Mutating a nanobody against a thioredoxin-like protein

The target is a thioredoxin-like fold domain-containing protein from the DPANN group.

Target sequence: MKVKIFTKDECPNCPQAKDIGEKLETEGHNIEYYNISTIDGLTESSFYRIMSTPSILITEDDNKERNAWRSTLPSITEIRKVLAK

Starting nanobody, numbered sequentially along the chain: QVQLQESGGGLVQPGGSLRLSCAASGSIERFLVMGWYRQDPGKGRELVALIVLGIHTRYAGSVKGRFTISRDNAKNTVYLEMSSLKPEDTAVYYCNAWRPGSSSDLQEFWGQGTQVTVSS

Predicted complex (target, then binder):
Amino acid sequence: MKVKIFTKDECPNCPQAKDIGEKLETEGHNIEYYNISTIDGLTESSFYRIMSTPSILITEDDNKERNAWRSTLPSITEIRKVLAK
Amino acid sequence: QVQLQESGGGLVQPGGSLRLSCAASGSIERFLVMGWYRQDPGKGRELVALIVLGIHTRYAGSVKGRFTISRDNAKNTVYLEMSSLKPEDTAVYYCNAWRPGSSSDLQEFWGQGTQVTVSS
């Protein structure tokens, strides 16, 4: 599974999402960061219909969506439950 | 208020070609992303193609090499050129667009859809 973290420039709540990503990386999880102020980040967010930041998405390794938090950041515990299956 | 109107759908034989058009009521240069989605009867909607900032394109794997998305700013229109059409391409095709809203979030718009039917 992959954890995709969507941020933008000048985003007050994005530091919290990045902190979640850093903790999950130290646990050995696959974390991808996308800045929607860039072409590549905007393309990825559009593909998954991410319309606001921060957002967190969990996909299978084949990029099929499994879970998404598009409005409010989840707790790291909520994310860990999905990653544990 | 922005309106998106699809056209160009119809009945076509396998191996045939079709061009879909999506006309916008305002300048399409204000949209960061435009794209095409399709929906099979009784199934969910799936992405077909995206054009980002008018230059970066991305396609679903099932249509790559057969479909081309493009933008014509003078006509306020996005196109989907479809070739080598297959029966599995049969669907309602929807135009989609995203732009900055008055807030920090993106604003999304949908067209009403155009039917494409591929059968012998």

All structures and binding outcomes here are computed predictions, not measurements.

V52W/S104Y changes the binder's CDR2 and CDR3 and is predicted to bind more weakly than the starting design. V52 originally rests against target helix residues L42 and T43, while S104 makes a backbone hydrogen bond to target K8. The candidate has no reliable pose. Either aromatic ring could crowd the interface, but their effects cannot be separated.

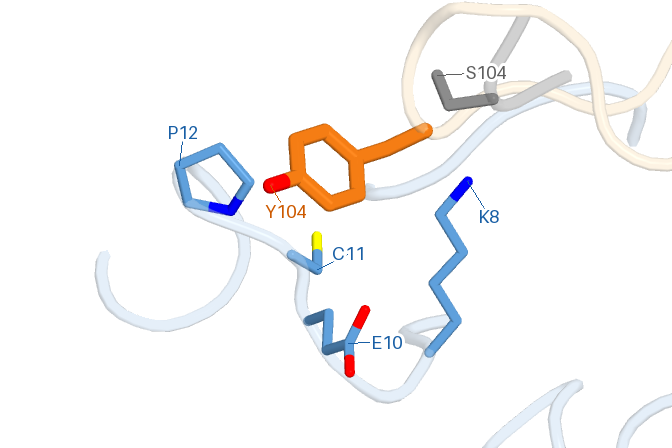
S104Y beside target K8, E10, C11 and P12, with the old side chain gray, the new one orange and target residues blue. In every panel, a dashed line is a polar contact in that particular model; the discussion ignores those that don't recur across predictions.

L106F, in CDR3, is expected to enhance affinity. The leucine's contribution is a backbone hydrogen bond with target M51. Phenylalanine keeps that bond and also lies against target I36, L42 and M51, probably filling a hydrophobic patch that leucine leaves underused. L106F is carried forward in the best design so far.

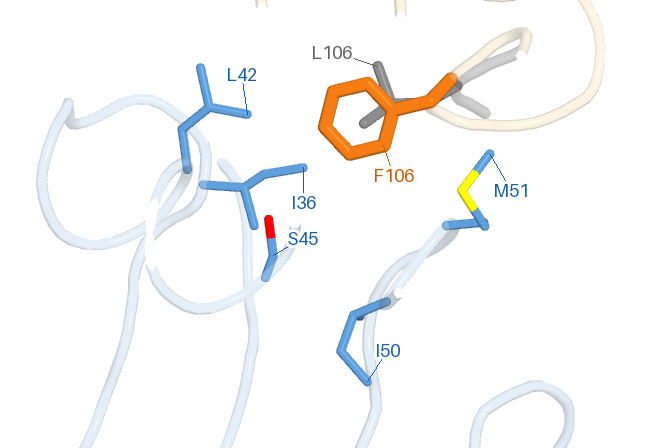
L106F with target I36, L42, S45, I50 and M51.

V52L/D105G ranks far lower than the best design so far. In that design, CDR3 residue D105 forms a salt bridge with target K8, hydrogen bonds with M51 and T53, and touches I36 and S52. Glycine has no side chain to sustain this network, and leucine adds bulk facing the target helix. With no dependable pose, either could be responsible.

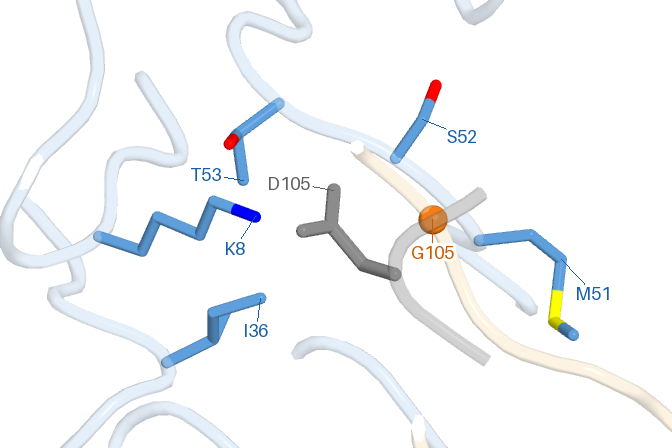
D105G with target K8, I36, M51, S52 and T53.

W98Q/D105P, both in CDR3, is predicted to bind much more weakly. W98 covers target S46, R49, I50 and M51, whereas glutamine only grazes S46. Proline, lacking both a charge and a backbone NH, makes no lasting contact, and neighboring F106 loses its hydrogen bond with target M51. Both changes plausibly loosen the loop's hold.

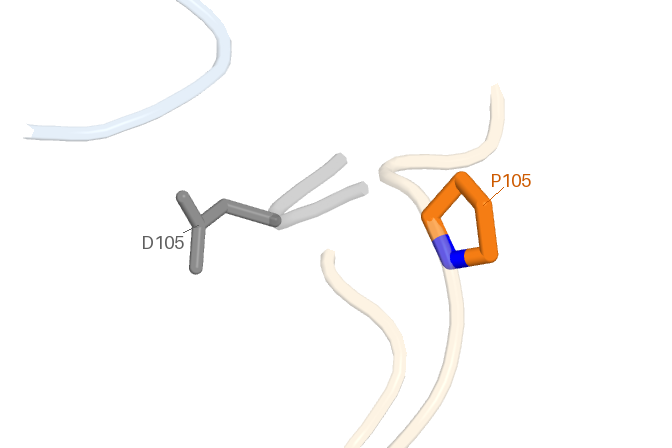
D105P, with the old binder laid onto the new pose and no target residue near enough to draw.

D105T alone is expected to reduce affinity. Threonine just brushes target M51 and S52, giving up the K8 salt bridge and the hydrogen bonds. Binder S103 and S104 pick up backbone bonds to target K8 and T53, apparently without compensating. This suggests that the aspartate's charge and shape matter here.

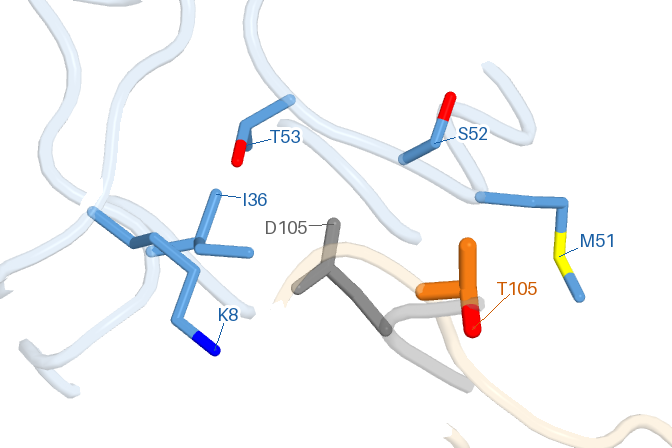
D105T with target K8, I36, M51, S52 and T53.

F106V ranks lower. Valine still touches target M51, but the backbone bond and the reach to I36 and L42 are gone. Binder W98 also slips off target R49 and I50. A short, branched side chain seems insufficient for the patch that phenylalanine occupies.

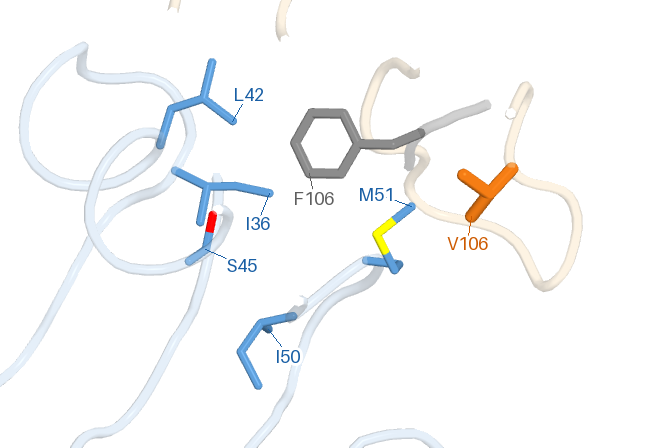
F106V with target I36, L42, S45, I50 and M51.

V52S/N96S is expected to reduce affinity sharply. Serine replaces the CDR2 valine's nonpolar surface against target L42 and T43, while CDR3 residue N96 has only marginal contact with target R49 to lose. That makes position 52 the likelier cause, though the mutations come together and yield no trustworthy pose.

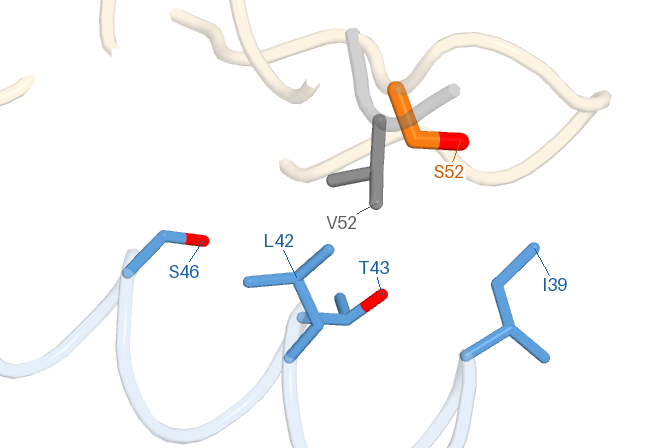
V52S, with the variant laid onto the earlier design's pose, beside target I39, L42, T43 and S46.

With R58Q in CDR2, the nanobody is predicted to bind more weakly. Arginine lies along target T43 and F47 and pairs with E44. The shorter, neutral glutamine retains only T43, and the distant salt bridge from binder D105 to target K8 also disappears. Both length and positive charge appear useful at 58.

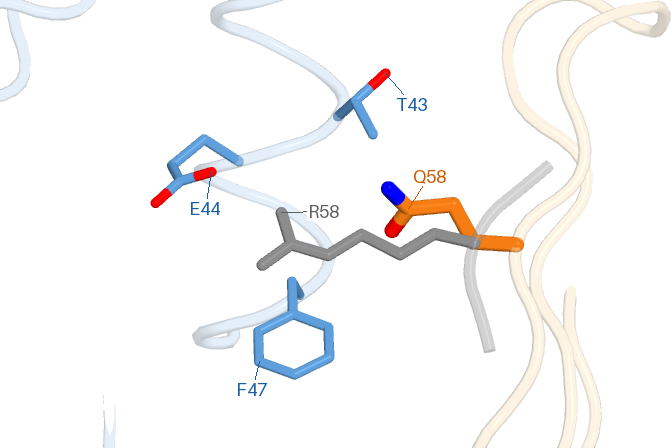
R58Q with target T43, E44 and F47.

V33A/D105N ranks far lower. V33, in CDR1, sits against target L42 and S46, and alanine offers less nonpolar surface there. Asparagine resembles aspartate in shape but cannot form a salt bridge with target K8. No reliable pose emerges, so the contribution of each is unresolved.

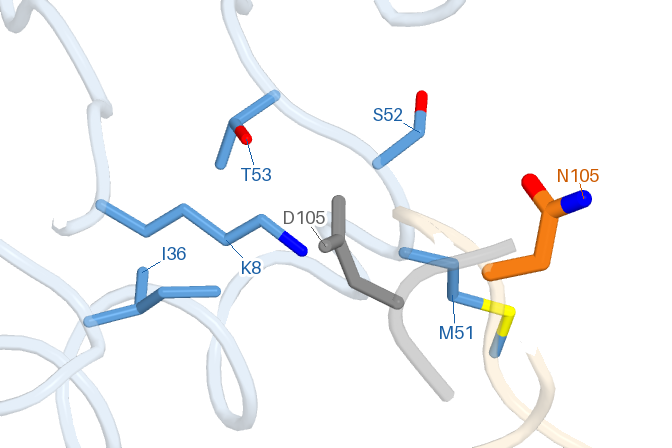
D105N with target K8, I36, M51, S52 and T53.

F106W is expected to reduce affinity. Tryptophan keeps target L42 and M51 but loses I36 and the backbone bond, while binder W98 parts from target S46 and I50. Since valine also ranks lower, this site seems to favor a ring of phenylalanine's size.

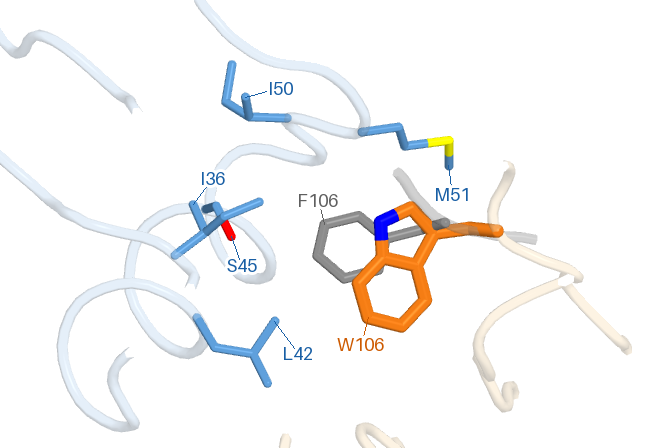
F106W with target I36, L42, S45, I50 and M51.

L50M, in CDR2, is predicted to bind more weakly. Leucine contacts target S46 and F47, while methionine keeps S46 and trades F47 for T43. The branched leucine may fit against the aromatic ring better than a flexible, linear chain does.

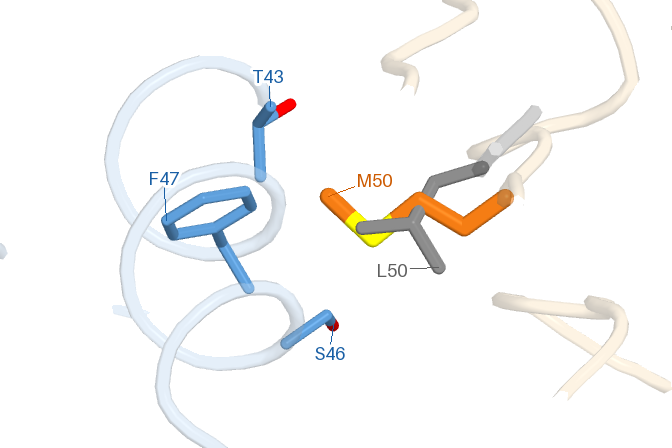
L50M with target T43, S46 and F47.

H56R/W98L is expected to enhance affinity greatly. In CDR2, histidine touches only target I39, whereas arginine also reaches T43 and forms a salt bridge with D40. Neighboring binder I55 now meets I39 too. In CDR3, leucine keeps only M51 from the tryptophan's broad footprint, and binder D105 and F106 lose their backbone bonds to that target residue. The new charge pair is an appealing explanation, but neither mutation is tested alone. Both join L106F in the best design so far.

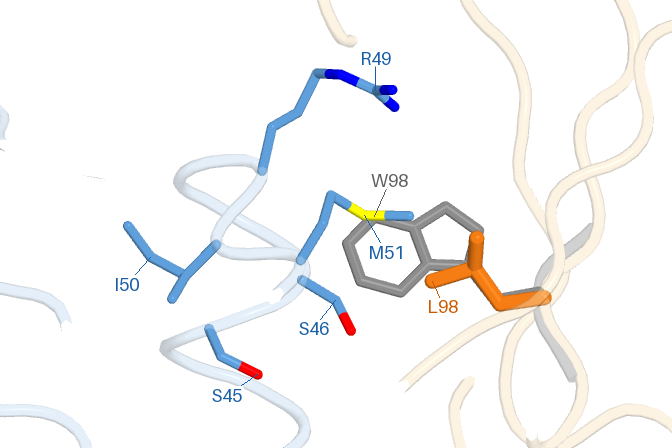
W98L with target S45, S46, R49, I50 and M51.

L50Y/L98T ranks far lower than this updated design. Tyrosine keeps the leucine's contacts with target S46 and F47 and adds hydrogen bonding to the backbone of T43 and F47. Threonine at 98, smaller and more polar than leucine, scarcely reaches target M51. Binder D105 loses packing against target K8 and I36, and F106 against L42, suggesting that CDR3 sits less well despite the added bonds.

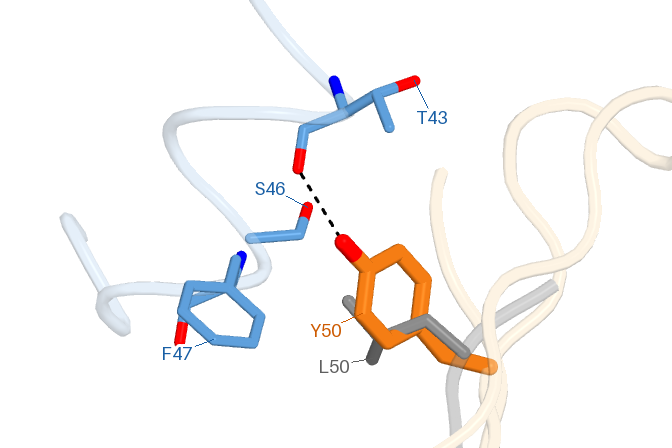
L50Y with target T43, S46 and F47.

R56K leaves predicted affinity about the same. Lysine reproduces the arginine's contacts with target I39 and T43 and its salt bridge with D40. Either long, positive side chain appears to serve, and the best design so far keeps arginine.

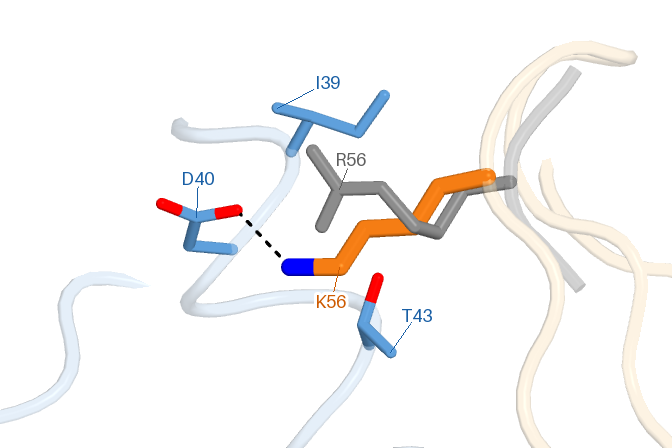
R56K with target I39, D40 and T43.

L50F/L98T is predicted to bind more weakly. Phenylalanine adds target T43 to the leucine's S46 and F47 contacts, but threonine again hardly meets M51, and binder D105 loses its salt bridge with target K8. The drop is smaller than with L50Y/L98T, hinting that the tyrosine hydroxyl is a burden. The shared L98T leaves the effect of phenylalanine itself uncertain.

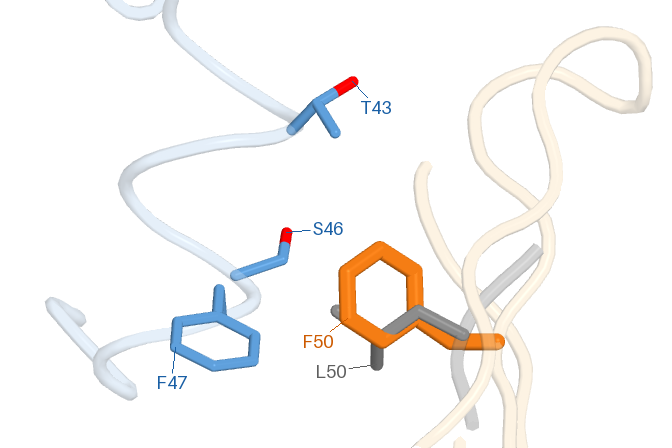
L50F with target T43, S46 and F47.

V33W is expected to reduce affinity severely. The compact CDR1 valine fits against target L42 and S46, while the tryptophan candidate finds no dependable pose. There is probably too little room against the helix for so large a ring.

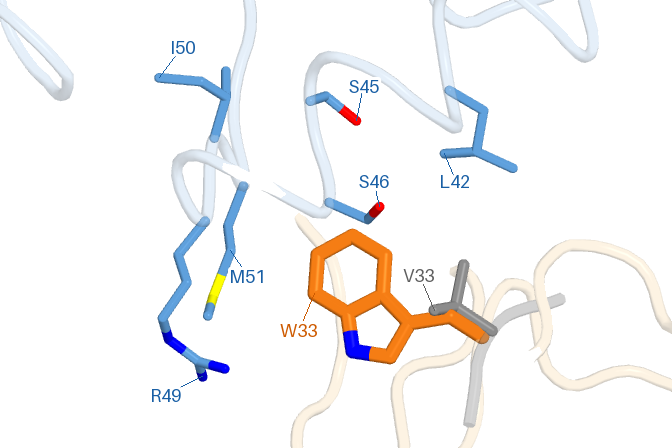
V33W with target L42, S45, S46, R49, I50 and M51.

I55T/N96R ranks far lower. In CDR2, threonine largely gives up the isoleucine's hydrophobic contact with target I39. In CDR3, arginine replaces a barely engaged asparagine and puts a positive charge near target R49, which loses its hydrogen bond with binder framework residue Y37. Lost packing and charge repulsion may both contribute.

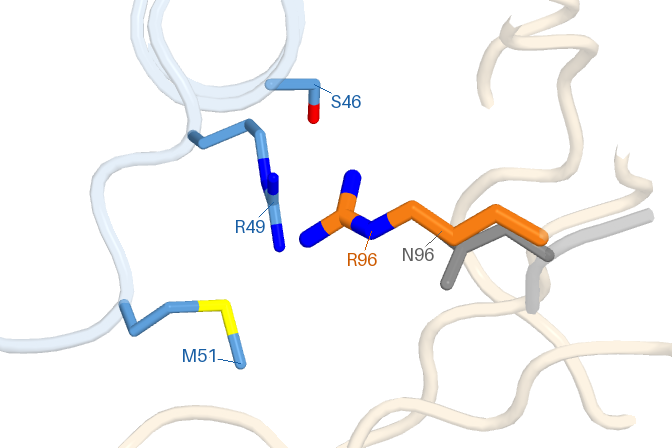
N96R with target S46, R49 and M51.

V52L alone is predicted to bind much more weakly. Leucine touches target L42 and T43 just as valine does, although neighboring binder L53 loses L42. The contacts do little to explain so large a drop. A tight requirement for valine's size and shape would be consistent with this and with the paired tryptophan and serine candidates.

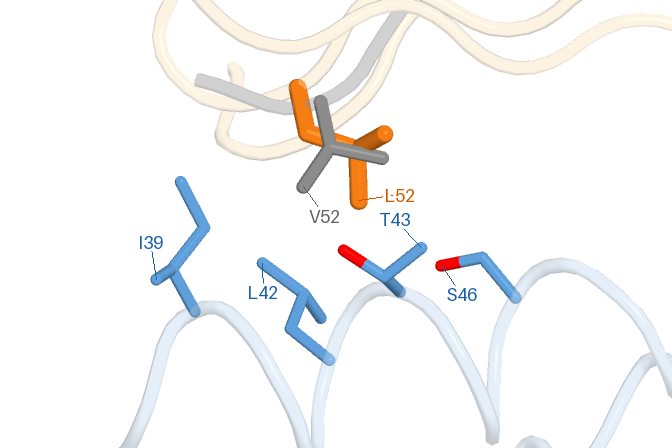
V52L with target I39, L42, T43 and S46.

Y59D, in CDR2, ranks about the same and is not carried forward. Tyrosine and aspartate alike have only glancing contact with target F47, which probably explains why such different side chains are tolerated.

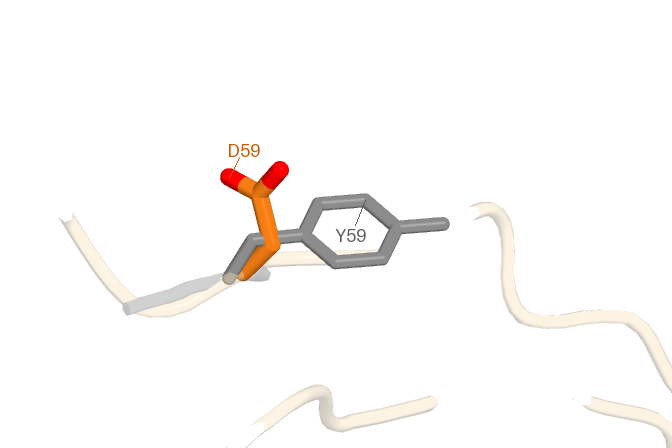
Y59D, with no target residue near enough to draw.

The best design overall carries H56R/W98L/L106F. It has a confidently modelled interface and is predicted to bind much more tightly than the starting nanobody.

Final sequence: QVQLQESGGGLVQPGGSLRLSCAASGSIERFLVMGWYRQDPGKGRELVALIVLGIRTRYAGSVKGRFTISRDNAKNTVYLEMSSLKPEDTAVYYCNALRPGSSSDFQEFWGQGTQVTVSS

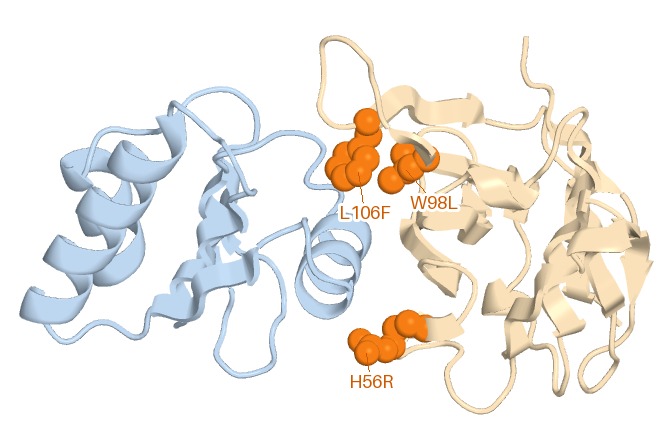
The final complex, with the target pale blue, the binder pale orange and side chains that differ from the start as orange spheres.

Against this target, the predictions favor closely fitted nonpolar side chains along the helical surface formed by I39, L42, T43, S46 and F47. On the binder, that means valines at 33 and 52 and leucine at 50, supported by L47, L53 and I55. Beside the helix, phenylalanine at binder position 106 spans target I36, L42 and M51 and is preferred to leucine, valine or tryptophan. Leucine at 98 also meets M51, though its benefit is seen only together with H56R.

Around this core, the predictions favor complementary charges: arginine or lysine at binder 56 for target D40, arginine at 58 for E44, and aspartate at 105 for K8, with hydrogen bonds to T53. Binder E108 and Y37 engage target R49 in the model, though neither is varied.

The predictions argue against enlarging binder 33 or 52 and against removing the charge at 58 or 105. With less certainty, since the evidence comes from paired mutations, they also disfavor polar replacements at 52, 55 and 98, aromatic rings at 50, and a positive charge at 96 beside target R49.